# Designing a nanobody against a Peptococcus YlxR domain-containing protein

The nanobody covers a mostly helical surface of this Peptococcus YlxR domain-containing protein, where hydrophobic side chains lie among serines and acidic residues.

Target: MSKKVPVRTCLACGEKFPKRDLMRIVRTPEGDFHLDPSGKMQGRGAYLCKQSTCLANSVLRKRLQASFKTSVDDDQFAHLLEEVSAYVDQQ

Starting nanobody: QVQLQQSGGGLVQAGGSLRLSCAASGRTGIFFVMGWFRQAPGKEREFVGGINLALDRPTYADSVRGRFTISRDDAKATVYLQMNSLKPEDTAVYYCATSNKVYADWSDQQAFIWGQGTQVTVSS

Structure prediction before any mutation:
């Protein structure tokens, strides 16, 4: 059949996955980063696969900064990763 | 379950170099820190150095600062300990350790998953 599942690129590894297999990250107007599990938060989203090599990848912070065109300090990045870790642990 | 596979130990003359590897395998959990400890016979296990993989930030014990360097290969889920200017007092079994906490407490050794150890022997 010609039906196609939406795919997105993982921010860290650059590989393509079905959208529902990825975690969506959104930046708030206040400049904070959060997971968007429902996919319904407004704004630009970036996507990240659940592989541990992607979540601990040294390129991830740089790619996040490029994708959202902003600097990301240690606390912002660590907070996002703690949220991601909690989410993955609950799955 | 994460499992750690260590390699790279051996015998070397003082002043020489070795590179230890610690590769993570298994498909569950996220680990954000990787570190090395060492234990000489009759002594307690001591911290050598570690890296916060999330923040890309290494930390070293004073006894190895300037001689040992930690690097990473994210595609292979592997962290390396490059040991230069080795001294006989560096002789020990080296253990790698990992944790799923972004901010690890290296003094809380029970919070880590441990590799099996690799022998490093430095002859004078």

Structures and effects on binding all come from computation, not experiment. Numbering is sequential along each chain, with no antibody scheme. Each round mutates the incumbent, the best design so far, and is judged against it.

## Round 1

Problem: What does V102R do in the binder's CDR3?

Solution: It ranks far worse. V102 packs against target A78 and E82, whereas the arginine variant cannot be placed reliably. Despite the nearby acid, a long, charged chain probably fits poorly here.

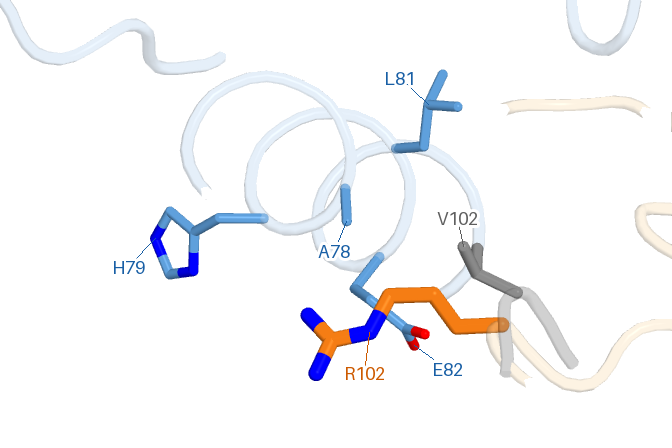
V102R laid onto the earlier design's pose, with the old side chain gray, the new one orange and target A78, H79, L81 and E82 blue. Only one of the repeated predictions is pictured each time, with dashes for its possible hydrogen bonds; the text counts only contacts that most of the models share.

## Round 2

Problem: How does G29F fare in CDR1?

Solution: It is predicted to be harmless, but no improvement, so the incumbent stays. Glycine grazes target S52, and the ring only brushes S52 and D89. Binder I30 gains packing on target V84 and binder Y103 a hydrogen bond to target D75, without evident benefit.

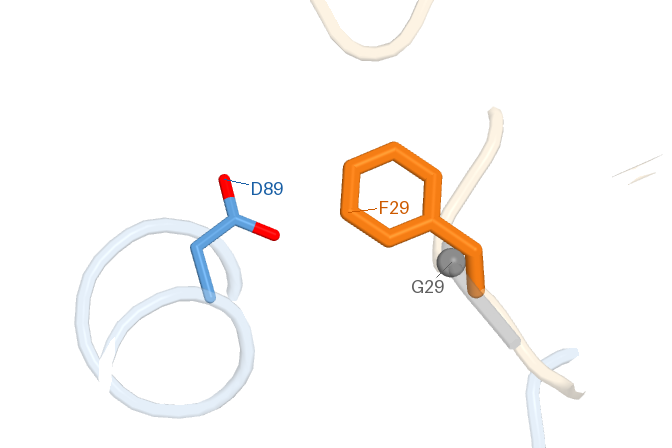
G29F with target D89.

## Round 3

Problem: What follows from T28N in CDR1?

Solution: The variant ranks better and becomes the incumbent. Neither residue touches the target consistently. Binder Y103 gains a hydrogen bond to target D75, but that also appears in round 2, so the contacts leave the improvement unexplained.

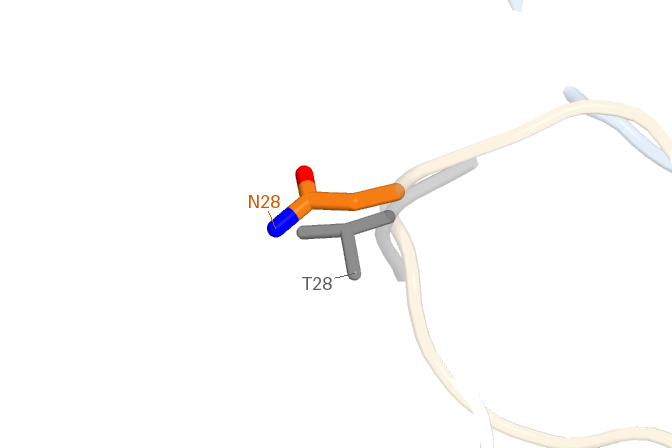
T28N, with no target residue close enough to draw.

## Round 4

Problem: What is the effect of A54L in CDR2?

Solution: A much weaker binder is expected. Alanine just reaches target F77 and L81; with leucine, no dependable complex emerges. The neighbors are hydrophobic, but there seems to be little room.

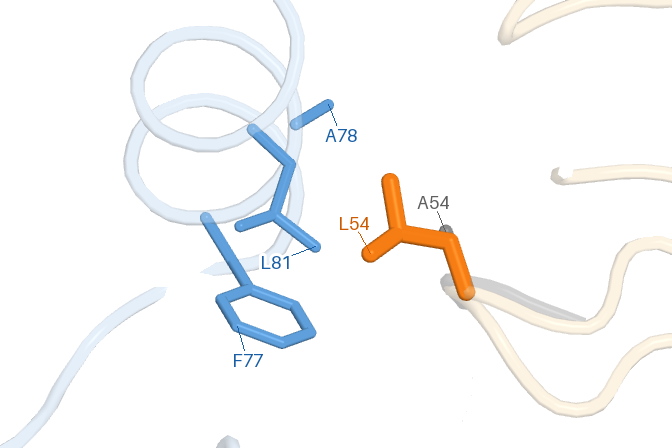
A54L with target F77, A78 and L81.

## Round 5

Problem: How does V102L compare in CDR3?

Solution: It ranks worse. Leucine still packs on target A78 and E82 but lacks valine's backbone hydrogen bond to E82. Binder L55 also leaves target D74, and binder Y103 loses its bond to target D75. The extra bulk may shift the loop.

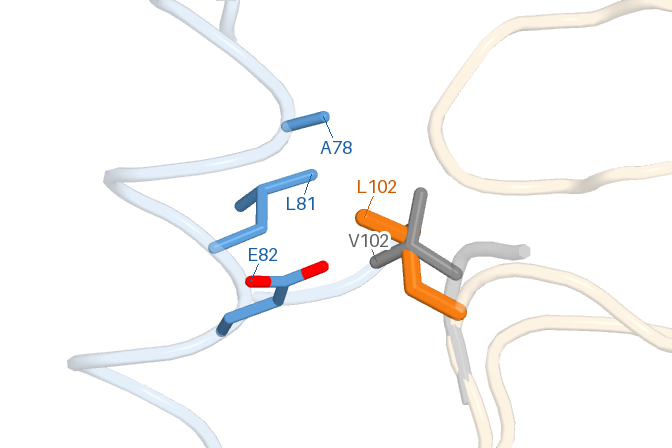
V102L with target A78, L81 and E82.

## Round 6

Problem: What does K101R change in CDR3?

Solution: It is predicted to be helpful and is kept. Lysine only skims target E82, while arginine rests against it, plausibly because its broad, positive tip reaches the acid better. Binder F31, F32 and V102 also gain packing on target S52, L55 and L81, respectively.

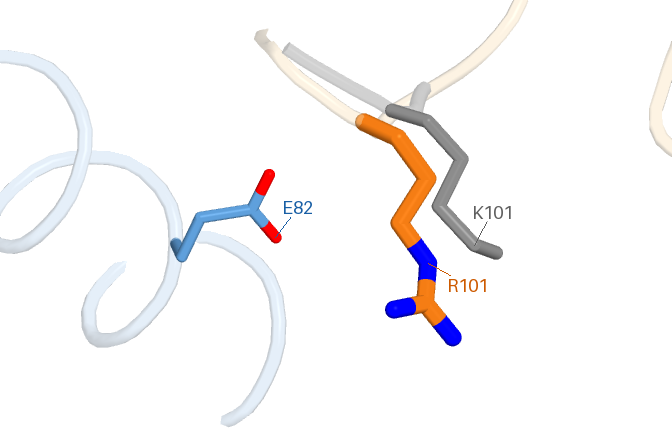
K101R with target E82.

## Round 7

Problem: What happens with F32V in CDR1?

Solution: The design ranks far worse. Phenylalanine lies against target L55, L81 and S85, and the valine variant has no credible binding position. Valine is probably too short to reach this largely hydrophobic patch.

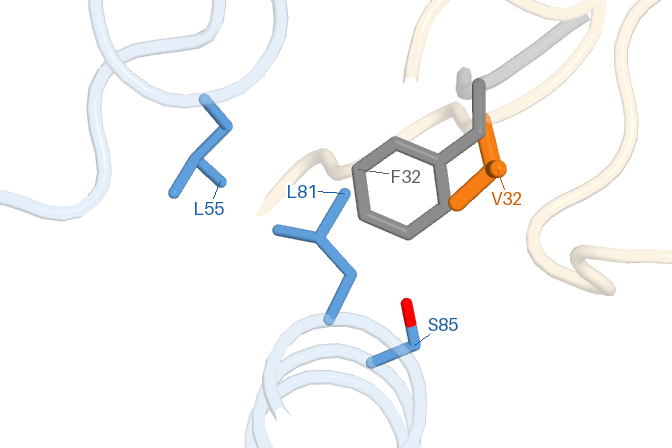
F32V with target L55, L81 and S85.

## Round 8

Problem: Where does V102I in CDR3 leave the design?

Solution: It is expected to be a weaker binder. Isoleucine retains packing on target A78, L81 and E82, but the backbone hydrogen bond to E82 disappears, and binder F32 leaves target L55. As with leucine, even one added carbon seems too much.

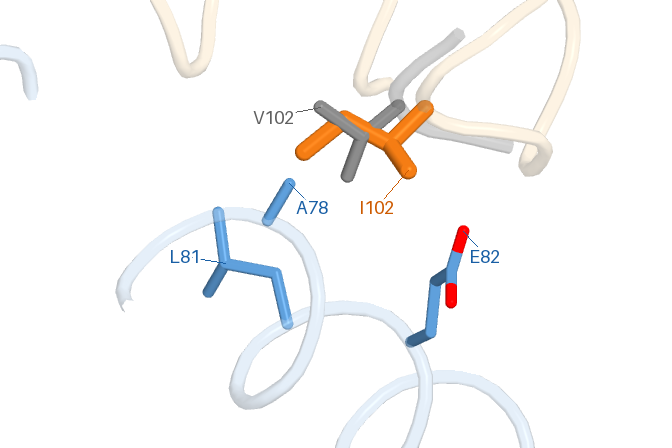
V102I with target A78, L81 and E82.

## Round 9

Problem: How does F31P affect CDR1?

Solution: It ranks better, giving a new incumbent. Phenylalanine packs on target S52, whereas proline only grazes S52 and A56. Binder F32 gains target A56, and binder I30 loses target S85. Proline restricts the backbone, so the benefit may come from loop shape.

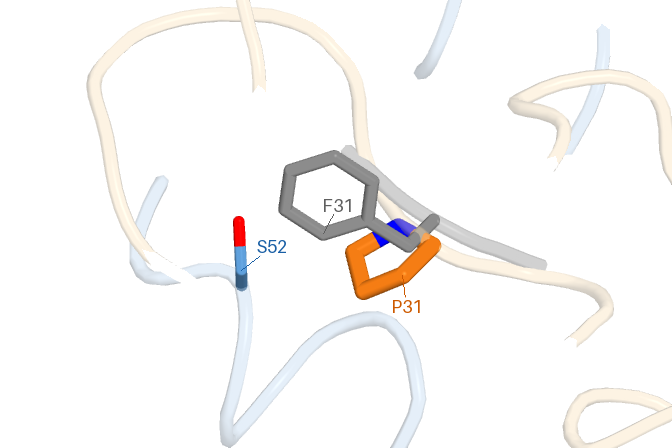
F31P with target S52.

## Round 10

Problem: What does G29F do in CDR1 of the present incumbent?

Solution: This time a stronger binder is expected, and the mutation is carried forward. Contact stays faint, moving from target S52 and D89 to S52 and V88. However, binder N28 now packs on target V88, and binder I30 on target S52 and A56, although binder N100 loses a hydrogen bond to target D89. The ring may help seat a loop altered since round 2.

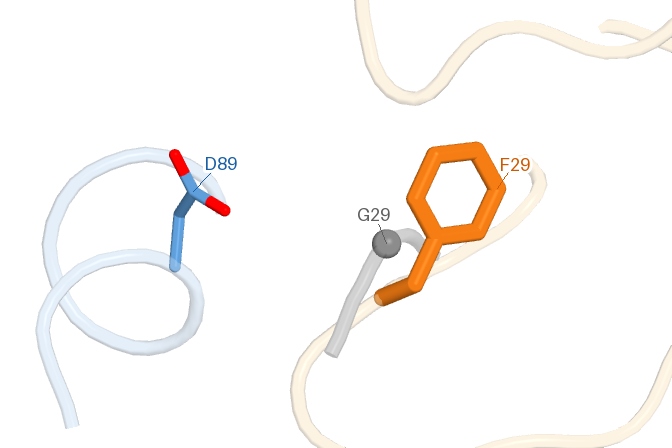
G29F with target D89.

## Round 11

Problem: What comes of N28P in CDR1?

Solution: It is predicted to be harmful. Asparagine packs on target V88 and Q91 and hydrogen-bonds to the Q91 backbone. Proline lies against V88 and D89 but has no donor for that bond. Binder N100 regains its bond to target D89, apparently without compensating.

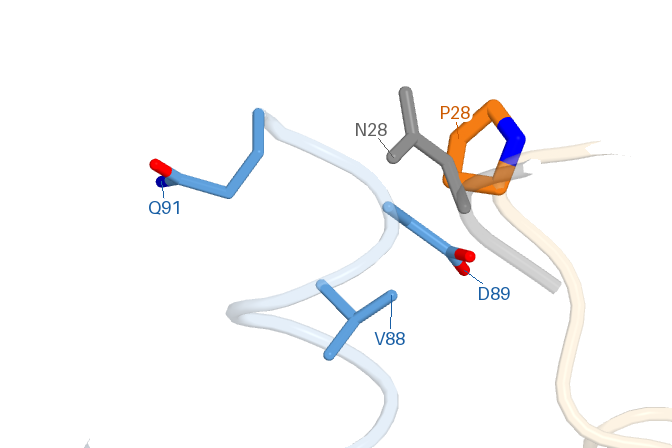
N28P with target V88, D89 and Q91.

## Round 12

Problem: How does F29L perform in CDR1?

Solution: The variant ranks worse. Phenylalanine brushes target S52 and V88; leucine makes no lasting contact. Binder N28 leaves target V88 and binder I30 trades target A56 for S85, to which binder N100 gains a hydrogen bond. This again suggests that the ring positions its neighbors.

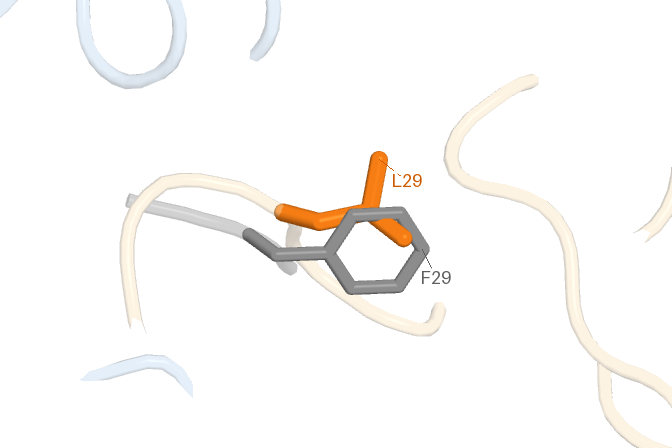
F29L, with no target residue close enough to draw.

## Round 13

Problem: What difference does I30L make in CDR1?

Solution: A weaker binder is expected. Both side chains pack on target S52, L55 and V88, but leucine exchanges A56 for V84 and S85. Binder framework residue R72 also loses its hydrogen bond to the target A56 backbone. Branching therefore seems to matter even at equal size.

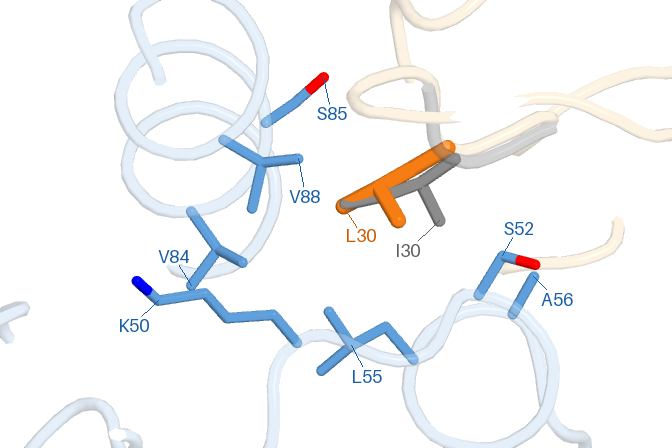
I30L with target K50, S52, L55, A56, V84, S85 and V88.

## Round 14

Problem: What results from A54E in CDR2?

Solution: It ranks far worse. Alanine sits lightly against target F77 and L81, while the glutamate variant yields no trustworthy complex. Together with leucine, this points to crowding, perhaps compounded by charge beside hydrophobic residues.

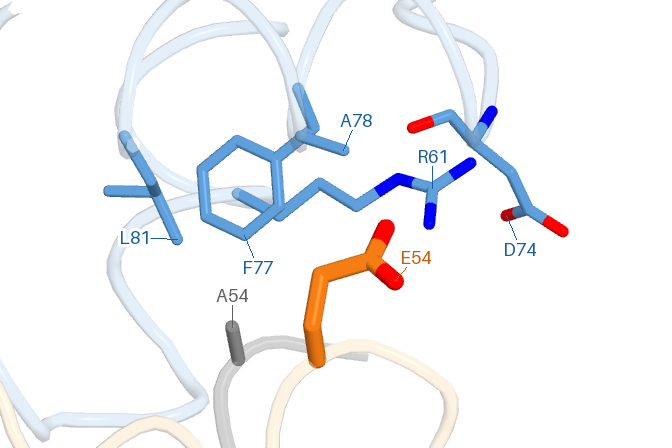
A54E with target R61, D74, F77, A78 and L81.

## Round 15

Problem: How does F32M fare in CDR1?

Solution: It ranks about the same, and the incumbent stands. Phenylalanine contacts target A56, L81 and S85, and methionine keeps only L81. A long hydrophobic chain reaching that leucine may suffice without a ring.

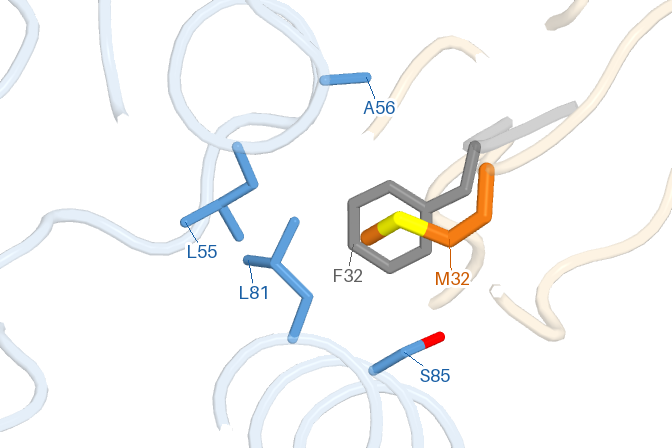
F32M with target L55, A56, L81 and S85.

## Round 16

Problem: What does F32K do in CDR1?

Solution: It is predicted to be very harmful. Phenylalanine's packing on target A56, L81 and S85 gives way to an uncertain placement of the whole binder. Lysine is long like methionine, so burying its charge is the likely difficulty.

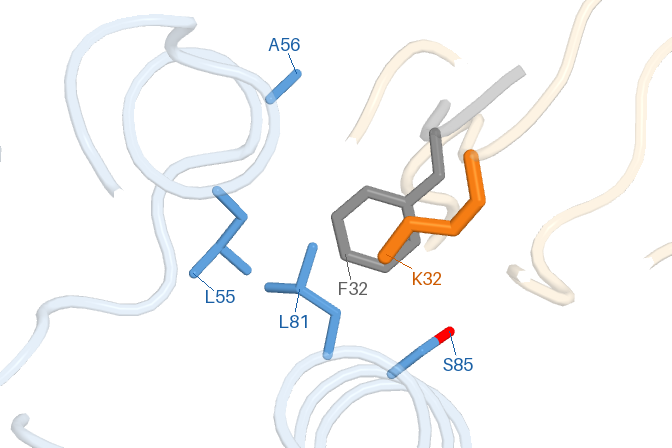
F32K with target L55, A56, L81 and S85.

## What the target wants

The best design, from round 10, carries T28N/G29F/F31P/K101R. It ranks far better than the start, and its interface is predicted with confidence.

Final nanobody: QVQLQQSGGGLVQAGGSLRLSCAASGRNFIPFVMGWFRQAPGKEREFVGGINLALDRPTYADSVRGRFTISRDDAKATVYLQMNSLKPEDTAVYYCATSNRVYADWSDQQAFIWGQGTQVTVSS

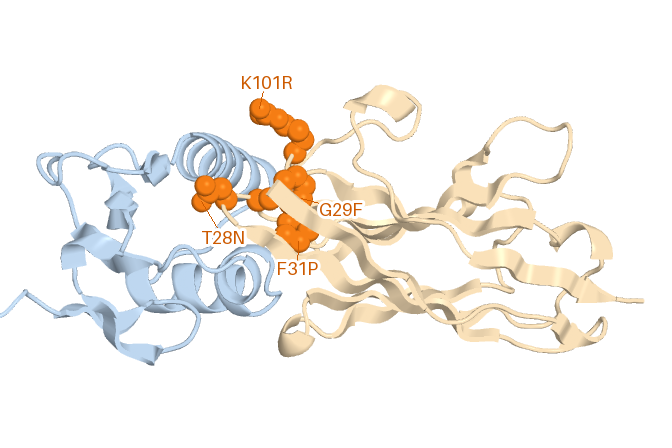
The final complex, with the target pale blue, the binder pale orange and side chains that differ from the start as orange spheres.

In CDR1, the predictions favor isoleucine at binder position 30, against target S52, L55, A56 and V88, and a long hydrophobic side chain at binder position 32, reaching target L81. Binder N28 supplies a hydrogen bond to the target Q91 backbone, while binder F29 and P31 appear to shape the loop.

In CDR3, they favor arginine at binder position 101, which ends in a salt bridge with target E82, and compact valine at 102, against target A78, L81 and E82. Binder N100 and Y103 hydrogen-bond to target S85 and D75, respectively.

Other modelled contacts go untested. Binder L55 packs on target D74, with which binder R57 forms a salt bridge, and binder framework residues R72 and D74 hold target A56, N57 and S58.

On the binder, the predictions argue against enlarging A54 or V102, a short or charged side chain at 32, proline at 28, and leucine at 29 or 30.